User: My target is a CUB domain from human CUB and sushi domain-containing protein 1, and my starting design is a 64-residue minibinder.

Target: CGASVKGNEGTLLSPNFPSNYDNNHECIYKIETEAGKGIHLRTRSFQLFEGDTLKVYDGKDSSSRPLGTFTKNELLGLILNSTSNHLWLEFNTNGSDTDQGFQLTYTSF

Starting design: SDRHWFAQDNDGTAVNLVIAADGSARYSPSSDFDGPYEDLDEDYADLSDDEVVAVILEILAALQ

Here is the predicted structure of the unmutated complex.
Amino acid sequence: CGASVKGNEGTLLSPNFPSNYDNNHECIYKIETEAGKGIHLRTRSFQLFEGDTLKVYDGKDSSSRPLGTFTKNELLGLILNSTSNHLWLEFNTNGSDTDQGFQLTYTSF
Amino acid sequence: SDRHWFAQDNDGTAVNLVIAADGSARYSPSSDFDGPYEDLDEDYADLSDDEVVAVILEILAALQ
């Protein structure tokens, strides 16, 4: 699982959305937008089971500045702002129950 | 500007969908944005986000 996506405006669905994602995965999502601008990342929906996480980094890999680690409904209503035109997302699911996942939107600013 | 959408099922089947500002659309059955694209015949200019989700999920189902 995972994806490389581009464009200055887009939507990214978790695996199997709107049905539940699967256990024991690490999905890497790479977002690239127009050079010279940052990215706004918002949620249309965000529901993870406790213990499953979405980690968001401002850059091309996980050594980049972390913007946060989110579980349950924690990203709902928030806007994450990068300074680079790249985001690196790590969606990790464990062996416990799962949930609906997410619908994320990104825009270049 | 173009609107971009990505969906994937638990089996790893993936779709990148692009809807242009003029309402034309194309998709790639790939998790890589640079994958090969096929044109869609319909006009998607006025679809809501929920309607587009239904479209990309229909494309996913057809690929399985």
């Amino acid at each position: 699982c995972g994806a490389s996506v581009k464009g200055n405006e887009g939507t990214l669905l978790s695996p199997n959305f709107p049905s539940n994602y699967d256990n024991n995965h690490e999905c890497i999502y790479k977002i690239e937008t127009e050079a010279g601008k940052g990215i706004h990342l918002r949620t249309r929906s965000f529901q993870l089971f406790e213990g499953d996480t979405l980690k968001v980094y401002d850059g091309k890999d996980s050594s980049s500045r972390p913007l946060g680690t989110f579980t349950k409904n924690e990203l709902l209503g928030l806007i994450l702002n990068s300074t680079s035109n790249h985001l690196w997302l790590e969606f990790n699911t464990n062996g416990s129950d799962t949930d609906q996942g997410f619908q994320l939107t990104y825009t270049s600013f | 500007s173009d609107r971009h959408w990505f969906a994937q099922d638990n089996d790893g089947t993936a779709v990148n969908l692009v809807i242009a500002a003029d309402g034309s659309a194309r998709y790639s059955p790939s998790s890589d944005f640079d994958g090969p694209y096929e044109d869609l015949d319909e006009d998607y200019a006025d679809l809501s986000d929920d309607e587009v989700v239904a479209v990309i999920l229909e494309i996913l189902a057809a690929l399985q």

Where do they meet?

Reply: Mainly along the target's N-terminal strands and loops. The binder's first strand forms backbone hydrogen bonds with target Glu9, Thr11, Leu13 and Asn16, while a binder loop lies beside target Ser4 and the helix reaches target Arg44. All structures and outcomes here are computed, not measured experimentally.

User: With serine in place of Gly35 and alanine in place of Val52, would the complex be more or less stable?

Reply: More stable, by prediction, so both swaps enter the working design. Neither loop position 35 nor helix position 52 holds a steady target contact before or after, so contacts don't explain the gain, and neither swap can be credited alone.

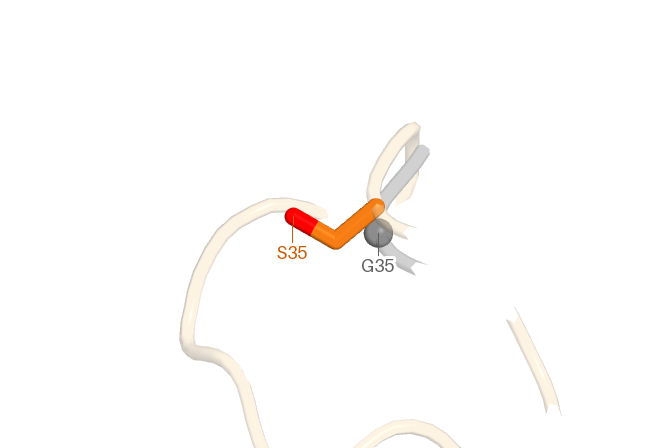
Serine (orange) in place of Gly35 (gray), with no target residue (otherwise blue) near enough to draw. In every panel, a dashed line is a polar contact in that particular model; some don't hold up in repeat predictions, and the text doesn't count them.

User: I need something at least as good as the working design. Does methionine in place of Asp9 clear that bar?

Reply: Yes, it is predicted to match it, though Asp9 stays. Either residue at this strand position only grazes target Pro15 and Asn16, which may be why removing the charge matters little.

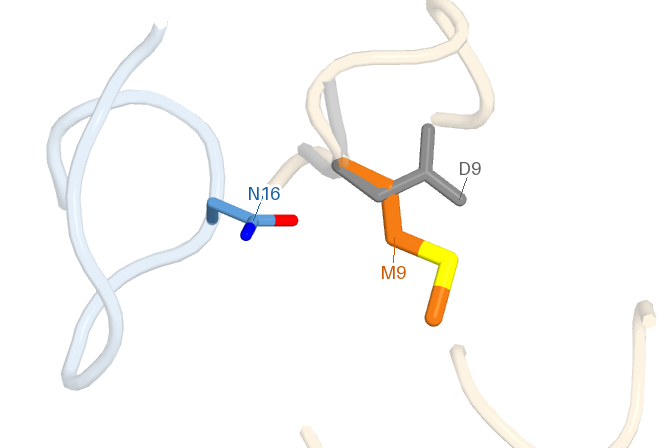
Methionine in place of Asp9, beside target Asn16.

User: What is the expected outcome of arginine in place of His4?

Reply: Probably unchanged binding, so His4 remains. Arginine loses contact with target Gly7 but keeps the hydrogen bonds to the backbone of target Lys6, Glu9 and Thr11. Strand pairing seems to matter more here than the ring.

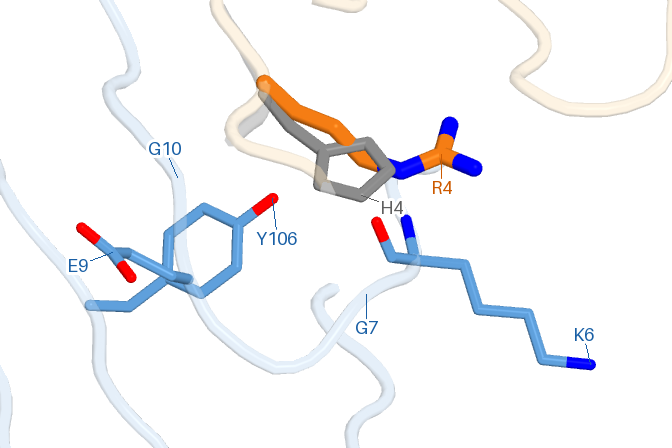
Arginine in place of His4, near target Lys6, Gly7 and Glu9.

User: I'm thinking about histidine in place of Ser31. Worth it?

Reply: Probably not; binding is predicted to fall, so Ser31 stays. This loop position keeps its backbone bond to target Ser4 but trades contact with target Ala3 for a hydrogen bond to target Gly2. The ring may fit this edge poorly.

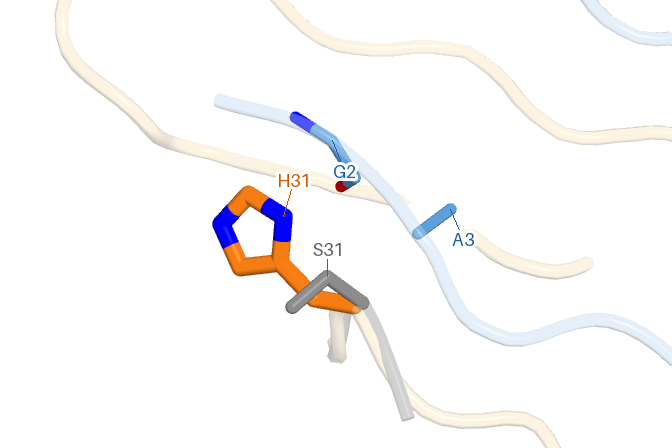
Histidine in place of Ser31, beside target Gly2 and Ala3.

User: Would serine in place of Phe6, with asparagine in place of Leu57, be a step backward?

Reply: Yes, predicted binding worsens, and neither is kept. Serine preserves the strand pairing but loses the ring's packing against target Ala3, Val5 and Leu12. On the helix, asparagine exchanges leucine's glancing contacts for a hydrogen bond to the backbone of target Phe17. Lost hydrophobic packing is a plausible cause, but this step doesn't separate the swaps.

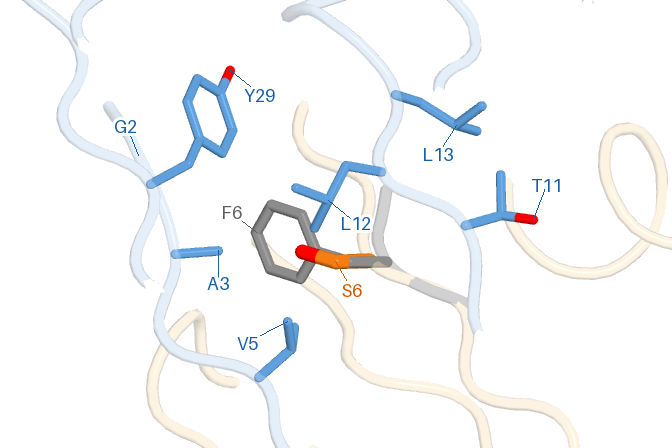
Serine in place of Phe6, near target Ala3, Val5 and Leu12.

User: Would glutamate in place of Phe33 make the complex more or less stable?

Reply: Less stable in the prediction, so Phe33 stays. From its loop, phenylalanine lies against target Ser4, Val5 and Lys6 and shares a backbone hydrogen bond with that serine. Glutamate retains only the lysine contact, suggesting that an opposite charge cannot replace the ring's packing.

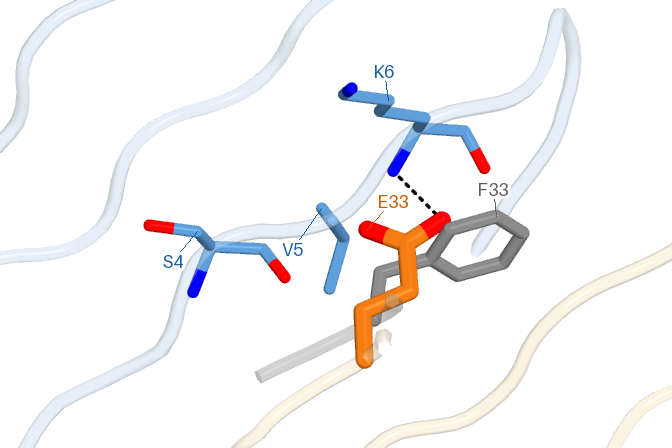
Glutamate in place of Phe33, beside target Ser4, Val5 and Lys6.

User: Does tyrosine in place of Asp34 at least equal the working design?

Reply: Yes, it matches it in predicted binding, but isn't adopted. Neither loop residue touches the target steadily in this comparison, so the ring apparently finds nothing to grip.

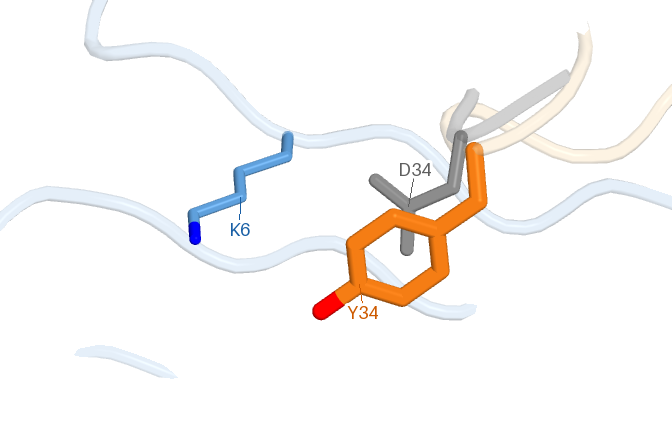
Tyrosine in place of Asp34, near target Lys6.

User: What should I expect from asparagine in place of Asp50?

Reply: Predicted binding is about unchanged, and Asp50 remains. The neutral amide gives up the helix's salt bridge to target Arg44, which suggests that this charge pair contributes little.

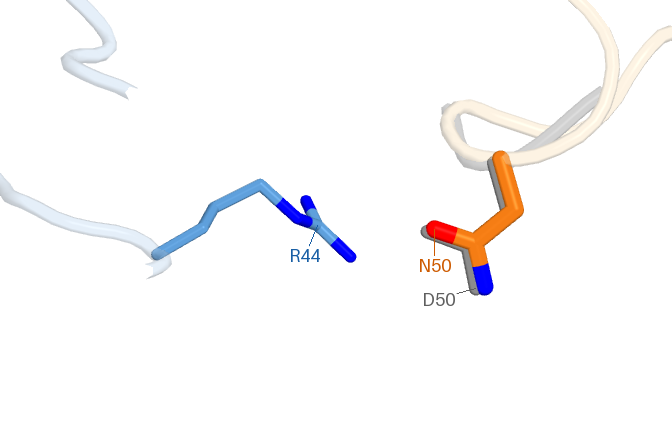
Asparagine in place of Asp50, near target Arg44.

User: Is isoleucine in place of Ser31 worth trying?

Reply: Not for binding; no change is expected, so serine stays. Isoleucine merely brushes target Gly2, Ala3 and Ser4, losing serine's packing and backbone bond. New hydrogen bonds from binder Asp49 to target Thr11 and Gln103 might compensate.

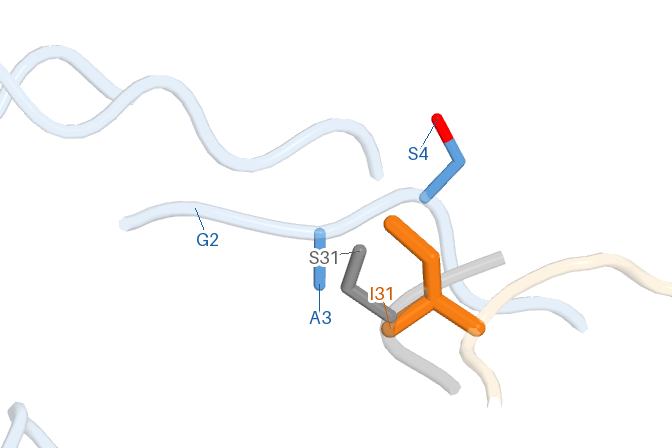
Isoleucine in place of Ser31, near target Gly2, Ala3 and Ser4.

User: Would tyrosine in place of Gln8 set the binder back?

Reply: Yes, predicted binding worsens sharply, so Gln8 is retained. Tyrosine keeps this strand position's contact with target Cys1 and backbone bond to target Asn16, and reaches target Pro15. However, the hydrogen bond to the backbone of target Gly2 disappears, as does one from binder Asn10 to target Asn20. A bulky ring probably cannot reproduce the slender amide's fit.

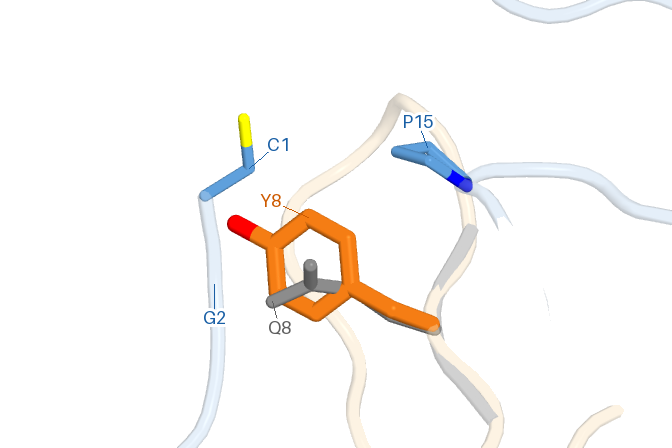
Tyrosine in place of Gln8, beside target Cys1, Gly2 and Pro15.

User: With arginine in place of Gln8 and isoleucine in place of Phe33, is the complex more or less stable?

Reply: Much less stable, as modelled, and both are dropped. Arginine, like tyrosine, reaches target Pro15 but loses the bond to target Gly2. Isoleucine still touches target Val5 and Lys6 but lets go of target Ser4. Both losses echo earlier steps, though their shares of the damage are unknown.

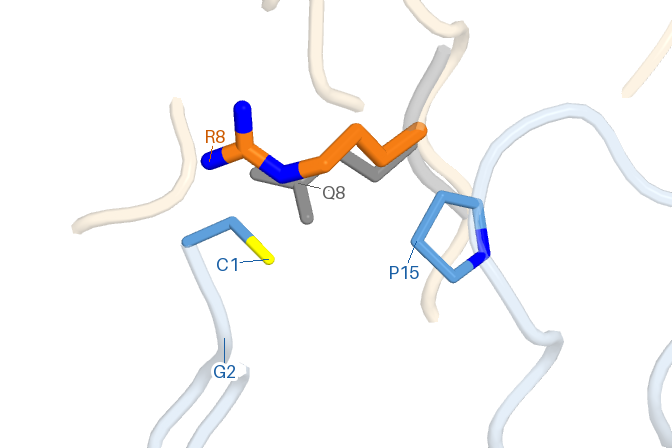
Arginine in place of Gln8, beside target Cys1, Gly2 and Pro15.

User: Does phenylalanine in place of Trp5 meet the bar set by the working design?

Reply: Yes, it is predicted to surpass it, and the swap is carried forward. Both rings rest against target Thr11 from the first strand, and binder Arg3 now meets target Glu9. The smaller ring may let the strand settle better, though the contacts reveal little.

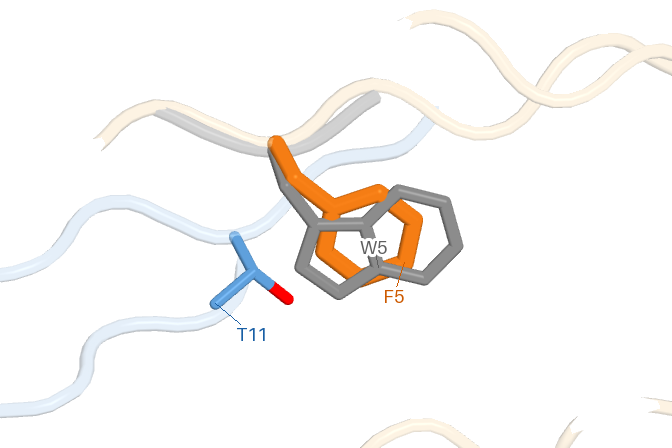
Phenylalanine in place of Trp5, beside target Thr11.

User: What is the expected outcome of phenylalanine in place of Tyr37?

Reply: Improved binding is predicted, so it joins the working design. The swap removes a hydroxyl from a loop residue with no lasting target contact either way, and binder Arg3 loses touch with target Glu9. The contacts leave this gain unexplained.

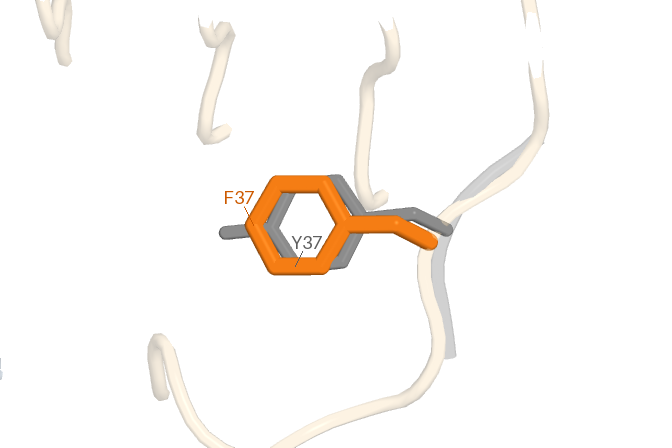
Phenylalanine in place of Tyr37, with no target residue near enough to draw.

User: How about histidine in place of Val53? Worth it?

Reply: Probably not; weaker binding is predicted, and Val53 stays. From the helix, valine skims target Thr11, Leu13 and Gln103, whereas histidine presses against target Leu13 and Phe17. A larger, polar ring may suit those hydrophobic neighbours poorly despite the added contact.

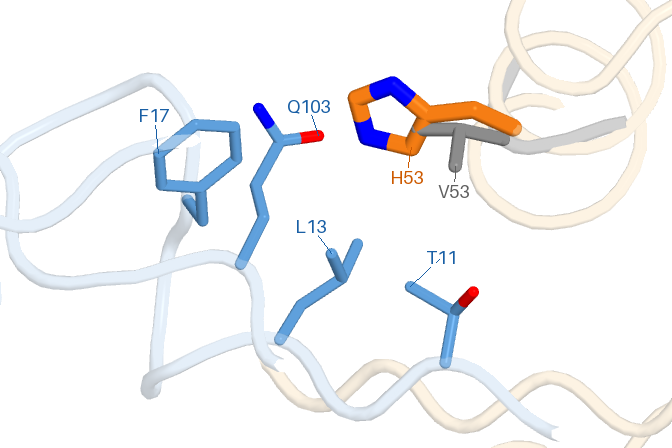
Histidine in place of Val53, near target Thr11, Leu13, Phe17 and Gln103.

User: On the current working design, would asparagine in place of Asp50 be a step backward?

Reply: No, the prediction is more like standing still, and Asp50 again remains. Its salt bridge to target Arg44 fades to a slight touch, while binder Asp49 forms one instead, possibly covering the loss.

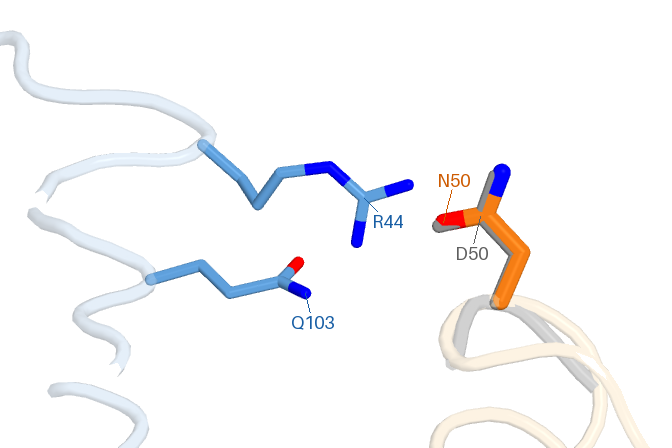
Asparagine in place of Asp50, near target Arg44 and Gln103.

User: Would threonine in place of His4, with aspartate in place of Ser31, make the complex more or less stable?

Reply: About equally stable, by prediction, so neither is adopted. Threonine loses histidine's packing against target Lys6 and Gly7 but preserves strand pairing and adds hydrogen bonds to target Glu9 and Tyr106. Aspartate keeps serine's contacts with target Ala3 and Ser4. The intact backbone bonds may explain the tie.

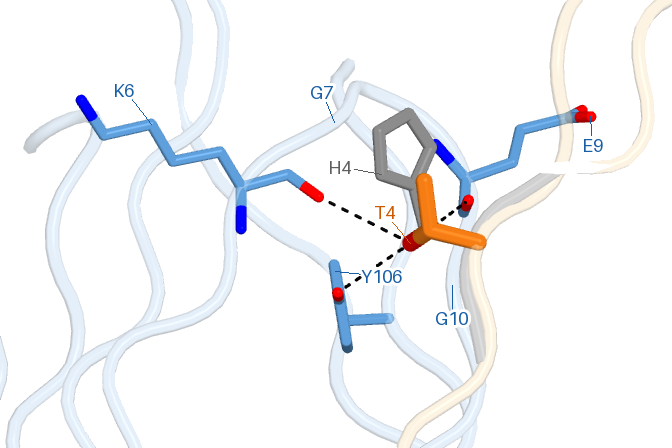
Threonine in place of His4, near target Lys6, Gly7, Glu9 and Tyr106.

User: Which design is best overall?

Reply: The one carrying Phe5, Ser35, Phe37 and Ala52. It is predicted to bind far better than the start, with a confidently modelled interface.

Final design: SDRHFFAQDNDGTAVNLVIAADGSARYSPSSDFDSPFEDLDEDYADLSDDEAVAVILEILAALQ

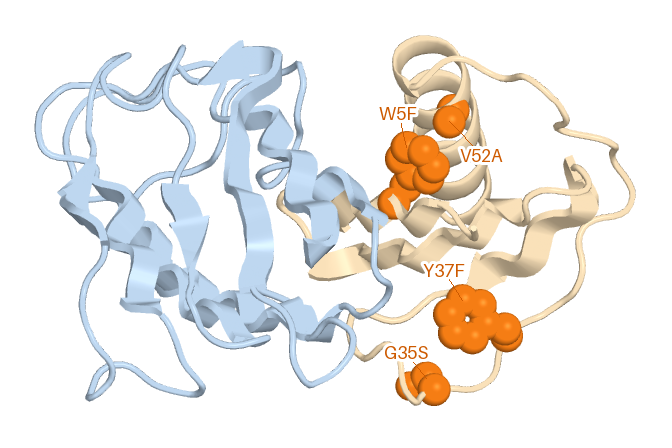
The final complex, with the target pale blue, the binder pale orange and changed side chains as orange spheres.

User: What does this target want from a binder?

Reply: The predictions favor a binder strand paired with the target's backbone, carrying phenylalanine rather than tryptophan at 5, probably a hydrophobic ring at 6, and glutamine at 8 to reach target Gly2. In the binder's loops, Phe33 lies along target Ser4 to Lys6, while Asn10, never varied, bonds to target Asn20 and Asp22. Away from the interface, they favor binder Phe37 and the Ser35 and Ala52 pair.

Binder positions 4, 9, 34 and 50 tolerate the swaps tried, and 31 accepts some. The predictions argue against histidine at 31 or 53, glutamate at 33, serine at 6 combined with asparagine at 57, and especially a bulky replacement for Gln8.